Side-chain replacements in a minibinder against an AP2/ERF domain-containing protein

The target, an AP2/ERF domain-containing protein from a Pseudomonadota bacterium, has the sequence: MSRGGLSSNGDGLLQLSMSMGIYILIKERQVLIDSEDFERVTTRNWSITGVEPIQIIGRTKENGRSKRTTLERFLMSPEKDKYVVRSRDRQSDDYRKSSFLILSMTERQSYIGKRKKDCSSKFKGVYWSDRGNSWRACIRPHGMSIALGSFATEEEAAAAYDRAAEDYYGEFAFINFGVKGEP

The starting design, a 66-residue minibinder, has the sequence: MKKKEFTDGNYRFKFGLDEEGNIQVLVYRTKKGADYLVPDLNSEELNKLIAKYAAEFIEIVKEEEQ

Computed backbone of the complex, before any changes:
Amino acid sequence: MSRGGLSSNGDGLLQLSMSMGIYILIKERQVLIDSEDFERVTTRNWSITGVEPIQIIGRTKENGRSKRTTLERFLMSPEKDKYVVRSRDRQSDDYRKSSFLILSMTERQSYIGKRKKDCSSKFKGVYWSDRGNSWRACIRPHGMSIALGSFATEEEAAAAYDRAAEDYYGEFAFINFGVKGEP
Amino acid sequence: MKKKEFTDGNYRFKFGLDEEGNIQVLVYRTKKGADYLVPDLNSEELNKLIAKYAAEFIEIVKEEEQ
Repeated sequence: MSRGGLSSNGDGLLQLSMSMGIYILIKERQVLIDSEDFERVTTRNWSITGVEPIQIIGRTKENGRSKRTTLERFLMSPEKDKYVVRSRDRQSDDYRKSSFLILSMTERQSYIGKRKKDCSSKFKGVYWSDRGNSWRACIRPHGMSIALGSFATEEEAAAAYDRAAEDYYGEFAFINFGVKGEP
Repeated sequence: MKKKEFTDGNYRFKFGLDEEGNIQVLVYRTKKGADYLVPDLNSEELNKLIAKYAAEFIEIVKEEEQ
């Protein structure tokens, strides 16, 4: 219910503007949610897992069975094969529904930042090749890895990634240089 | 920042309104003369009290702005 169980109009219950948010505590962390989501969020137990990024995890019922869910999936209720991703311009404590995008798997892979395993470079899609003695760039649209070339510098490889990301992912592309990286 | 505090039984509710119009609420439980922050909201009864006092808080803020 997007109206948050506070739909008892005229009773002096919480009849806040639909645009109003409320900060609540979850495990001593301040979390901003839409006021309409207050009841459904606070009637459940949430835990925090992970280190970076952390996740807020709870349980929901599906056909009588307990199922783990993230707070953002709980709030956004995406279709089965879609993923909920926080917009890059939103802070990590902002769980208002406007903070999230519902993306396909391919769109999500482009949108999220650098994978944990690619620690040799701070740029998405960029890694060092010992064999080639060079920086390489690759992109993985639709699950298929495409090599973008070898480069003398990390920044050159990142720019090549950014150009390809724009072509494959459009407005959902993660861009290493953002506005600065545009030609 | 507009701020208001409400007491109900052994609970104290602190509300604030930030510049964007978002409500902050902190709930304290008083025990043996000391206040303890309630770290998680998982009580239907407590949630009803928060909803009640949040509405009162917003009405107070709106009246003060007239």

The site centers on a target strand, Gly21 to Ile26, with which the binder's third strand pairs. Nearby, the binder's helix meets target helix residues Phe38 and Thr42, and its loops reach target Lys27, Asn45 and Arg96. All structures and binding outcomes here are computed predictions, not measurements. Each trial makes one replacement in the parent, the best design so far.

Trial 1 changes binder Asn47 to Ser. This helix residue packs against target Phe38 and Thr42 and hydrogen-bonds to Thr42, including its backbone. The replacement is predicted to be advantageous and enters the parent. Serine keeps the hydrogen bonds and the Phe38 contact but no longer packs on Thr42. A shorter polar side chain may supply the same bonds with less crowding.

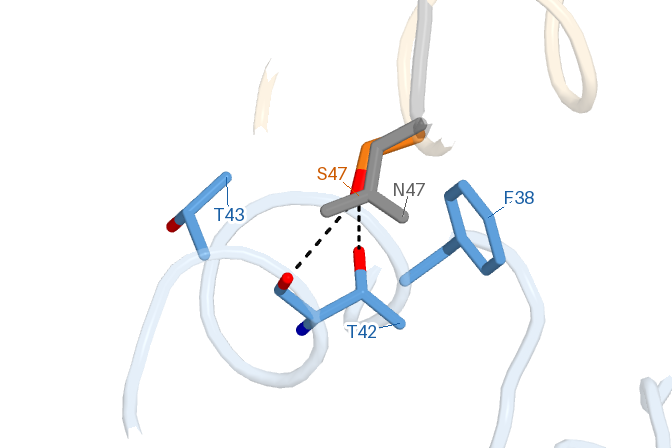
Asn47 to Ser beside target Phe38, Thr42 and Thr43, with the old side chain gray, the new one orange and target residues blue. Throughout, dashed lines are the polar contacts of just the one model drawn; only those that persist from model to model count as bonds in the text.

In trial 2, binder Ala51, a helix residue that grazes target Phe38, becomes Phe. The variant is less likely to bind, by the model, and is dropped. The ring reaches target Leu13 and binder Asn42 gains a backbone bond to target Thr42, but the pose shifts, separating binder Glu19 from target His142 and binder Gln24 from target Phe172. The ring may be too bulky for this helix face.

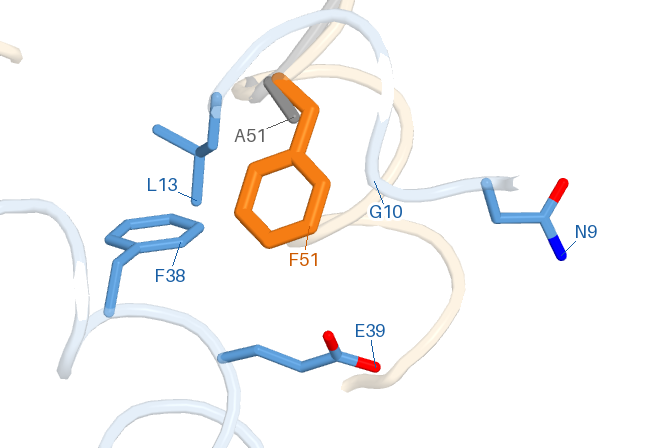
Ala51 to Phe, with target Leu13, Phe38 and Glu39.

Trial 3 takes binder Tyr28 to Gly. The tyrosine, on the third strand, only brushes target Gly181 and Glu182. A large predicted loss follows, and the parent stands. Glycine makes no lasting target contact, and the binder shifts, trading some contacts for others. So marginal a contact hardly explains the loss; glycine may instead destabilize the binder's sheet.

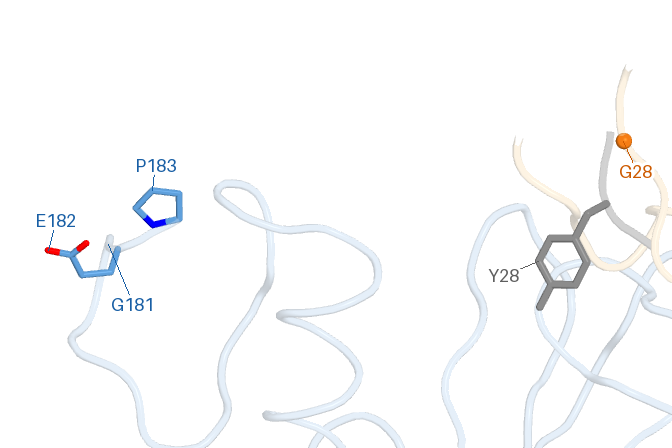
Tyr28 to Gly, with target Gly181, Glu182 and Pro183.

Trial 4 shortens binder Leu41 to Ala. This loop leucine packs against target Ile24 and shares a backbone hydrogen bond with target Leu25. The variant is expected to be a much weaker binder and is discarded. The model cannot place it reliably on the target, suggesting that the large hydrophobic side chain anchors the loop.

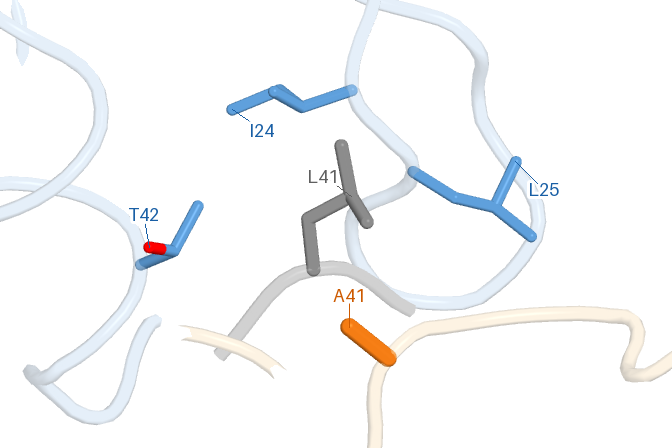
Leu41 to Ala, with target Ile24, Leu25 and Thr42.

In trial 5, binder Gly21 becomes Asn at the start of the third strand, in faint contact with target Met20 and Gly21. The change is predicted to be tolerated, with no advantage, so glycine stays. Asparagine makes the same faint contacts, while binder Glu19 loses its hydrogen bond to target His142. The new side chain apparently finds little to engage.

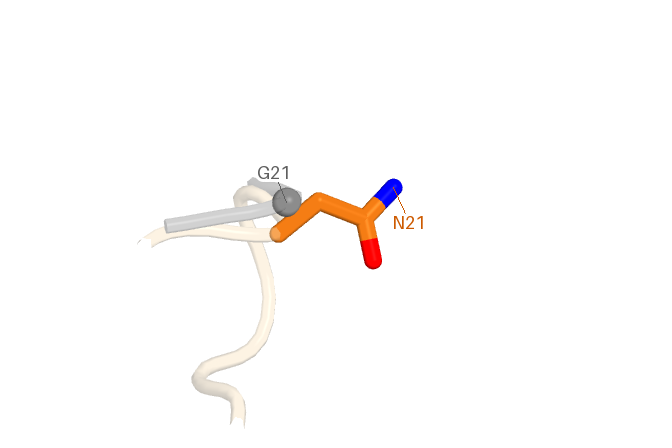
Gly21 to Asn, with no target residue near enough to be drawn.

Trial 6 exchanges binder Ile23 for Leu. Isoleucine packs against target Met20 and Ile22, and its backbone pairs with target Gly21 and Tyr23. Predicted affinity is essentially unchanged, and the parent is retained. Leucine preserves the pairing and the Ile22 contact, though not that with Met20, so a similar hydrophobic side chain seems sufficient. The pose shifts and the contacts with target His142 and Phe172 lapse, evidently at little cost.

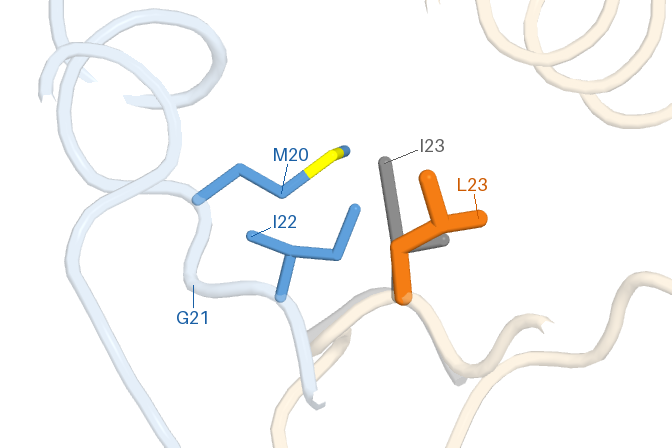
Ile23 to Leu, with target Met20, Gly21 and Ile22.

Trial 7 converts binder Asp18, on the second strand and just within reach of target Tyr23, to Met. This is expected to reduce affinity and is not kept. Methionine packs on Tyr23, and binder Val25 gains a backbone bond to it, but the pose moves away from target His142 and Phe172. Similar losses were harmless in trial 6, so the contacts leave the result unexplained. A short polar group may better suit the tyrosine's hydroxyl.

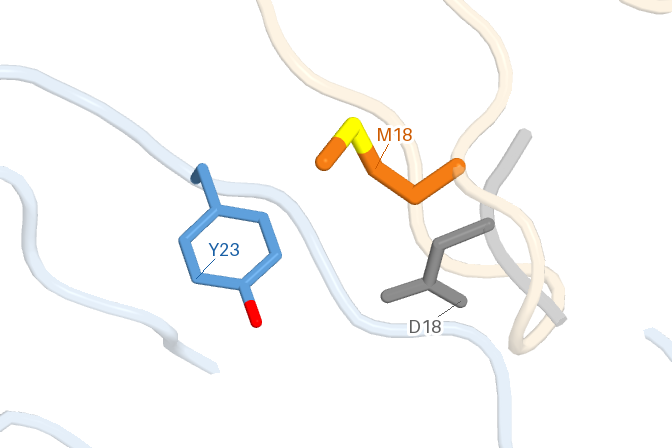
Asp18 to Met, with target Tyr23.

Trial 8 reverses a charge, taking binder Glu20 to Arg. In the parent, this loop glutamate lies loosely against target Arg96 and Pro141 to Gly143. The replacement is predicted to be damaging, and glutamate remains. In a shifted pose, arginine merely skims target Tyr23. Repulsion from Arg96, which forms a salt bridge with Glu20 in the starting design, is a plausible cause.

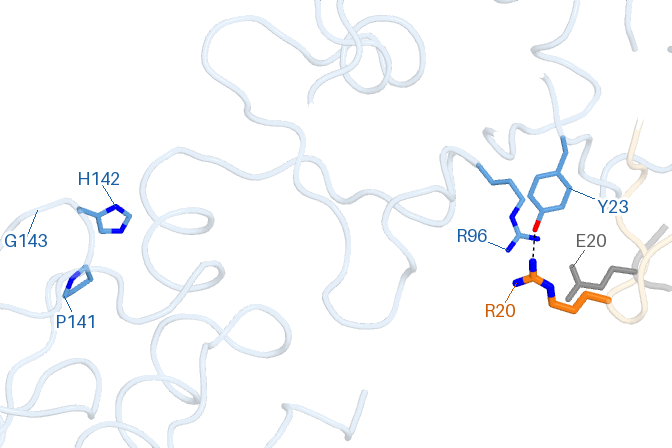
Glu20 to Arg, with target Tyr23, Arg96, Pro141, His142 and Gly143.

In trial 9, binder Glu19 becomes Pro. The glutamate, in the same loop, packs against target His142 and hydrogen-bonds to it. The result is a predicted gain, and this variant becomes the parent. Proline keeps the packing without the bond, while binder Asp18 gains a hydrogen bond to target Tyr23. The ring probably stiffens the loop in a shape that positions its neighbor.

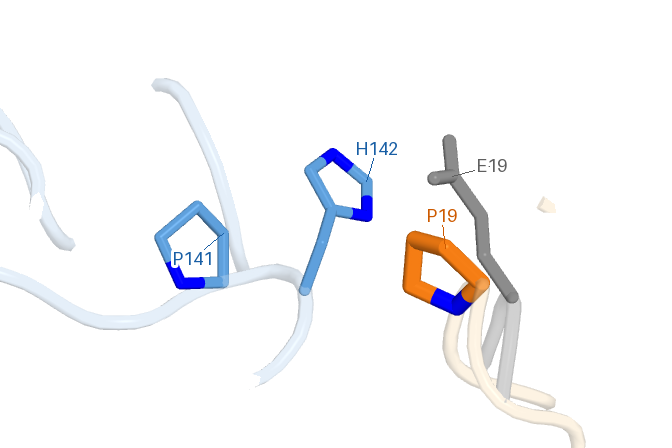
Glu19 to Pro, with target Pro141 and His142.

Trial 10 changes binder Ile23 to Gln. The isoleucine now packs against target Leu16, Met20 and Ile22 while pairing with the target strand. By the model, the variant is far less likely to bind, and it is set aside. The pairing and the Ile22 contact survive, but the Leu16 and Met20 contacts go, as does the bond from binder Asp18 to target Tyr23. Since leucine was tolerated, the likely problem is a polar amide in a hydrophobic patch.

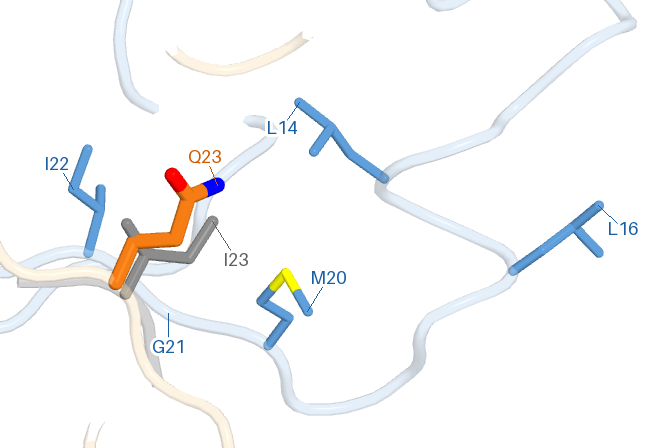
Ile23 to Gln, with target Leu14, Leu16, Met20, Gly21 and Ile22.

Trial 11 takes binder Tyr28, which in this parent rests on target Pro183, to Leu. The change is expected to reduce affinity sharply, so tyrosine stays. No dependable bound arrangement emerges. Together with the glycine result, this suggests that hydrophobicity alone is insufficient and that the aromatic side chain matters, perhaps to the binder's own fold.

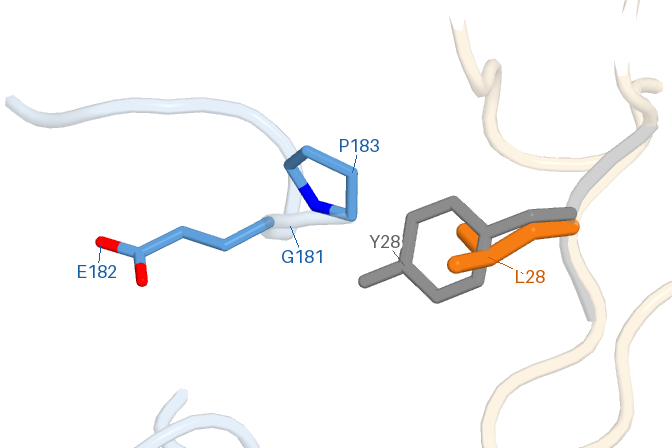
Tyr28 to Leu, overlaid on the parent's pose, with target Gly181, Glu182 and Pro183.

In trial 12, binder Asp40 becomes Tyr. This loop aspartate packs against target Lys27, forming a salt bridge with it and a hydrogen bond to its backbone. The replacement is expected to enhance affinity and is carried forward. Tyrosine packs on target Ile24 and Leu25 and hydrogen-bonds to the Leu25 backbone. Binder Leu41 moves from target Ile24 to Ile26 and Trp46, while binder Asn42 trades a hydrogen bond to target Asn45 for a backbone bond to Arg44. Covering more hydrophobic surface probably outweighs the lost salt bridge.

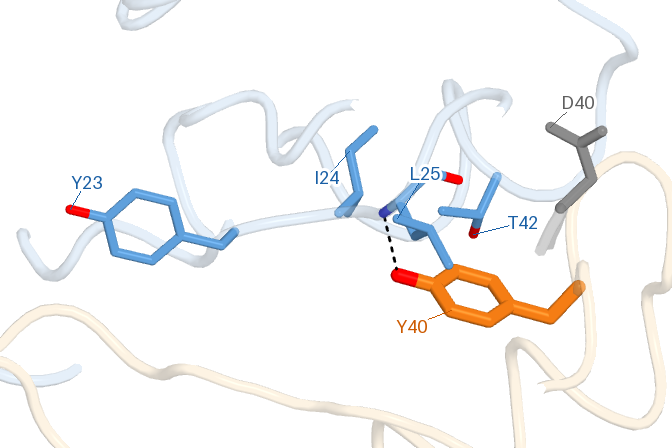
Asp40 to Tyr, with target Tyr23, Ile24, Leu25 and Thr42.

Trial 13 changes binder Asn42 to His. The loop asparagine makes backbone bonds with target Thr42 and Arg44 and packs against Arg44 and Asn45. A predicted loss results, and the parent is unchanged. Histidine retains all these contacts, and binder Val25 adds one with target Ile22, so the contacts offer no explanation. Asparagine may better support the loop's conformation.

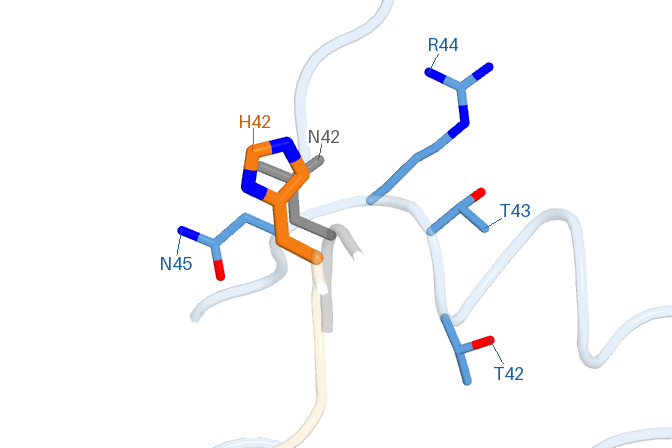
Asn42 to His, with target Thr42, Thr43, Arg44 and Asn45.

Trial 14 converts binder Glu63, near the end of the helix and without persistent target contact, to Gln. The variant is about as likely to bind, by the model, and is not adopted. Glutamine also stays clear of the target, so this charge seems unimportant.

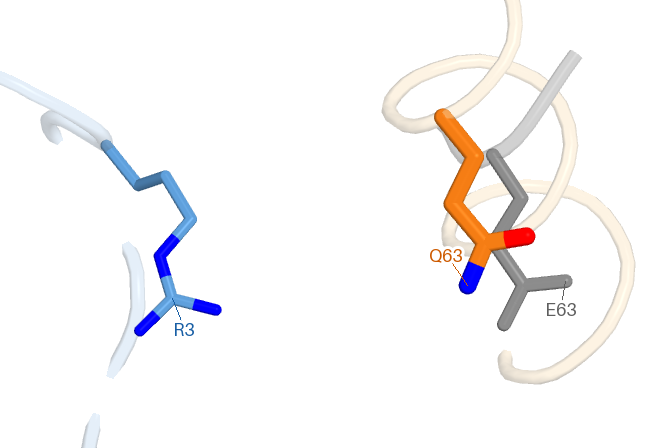
Glu63 to Gln, with target Arg3.

Trial 15 replaces binder Ile50, which packs from the helix onto target Phe38, with Met. This is predicted to be strongly damaging and is rejected. Methionine still meets Phe38, and the helix gains contacts with target Glu39 and Thr42. Farther away, however, binder Asp18 releases target Tyr23 and binder Glu20 loses its salt bridge to target Arg96. The compact, branched isoleucine may seat the helix in a way that keeps those distant contacts aligned.

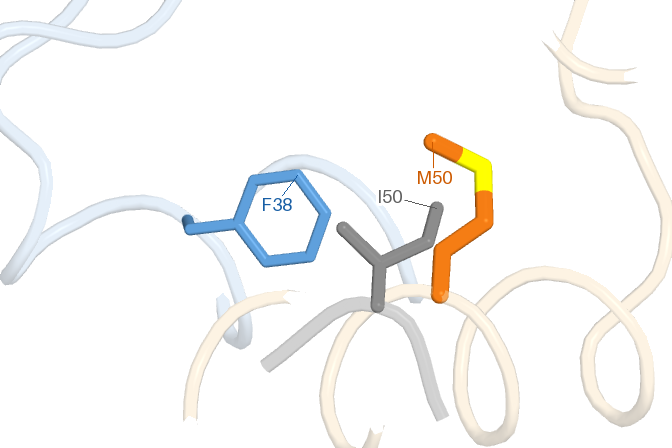
Ile50 to Met, with target Phe38.

The best design overall combines Asn47 to Ser, Glu19 to Pro and Asp40 to Tyr. It has a confidently modeled interface and is expected to be a much stronger binder than the starting design. Its sequence is: MKKKEFTDGNYRFKFGLDPEGNIQVLVYRTKKGADYLVPYLNSEELSKLIAKYAAEFIEIVKEEEQ

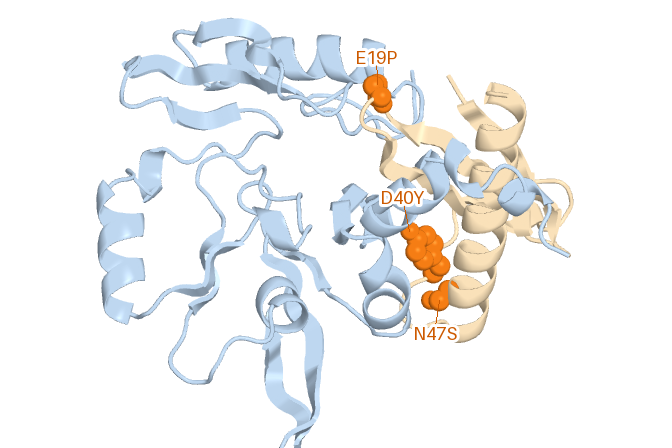
The final complex, with the target pale blue, the binder pale orange and the side chains that differ from the start as orange spheres.

Against this target, the predictions favor backbone pairing with target Gly21 and Tyr23, flanked by hydrophobic packing. Binder position 23 suits Ile or Leu against target Ile22. Binder Tyr40 covers target Ile24 and Leu25, Leu41 fills the space by target Ile26 and Trp46, and Ile50 rests on target Phe38. The preferred polar residues are short: binder Asp18 at target Tyr23, Asn42 along target Thr42 to Asn45, and Ser47 at target Thr42. Binder Pro19 against target His142 and an acidic position 20 near target Arg96 complete the interface, with Tyr28 best retained despite its sparse contacts.

The predictions disfavor a polar residue at binder position 23, a positive charge at 20, truncation at 41 and removal of the ring at 28. They also weigh against Met at 18 or 50, His at 42 and Phe at 51, even where these preserve or add contacts.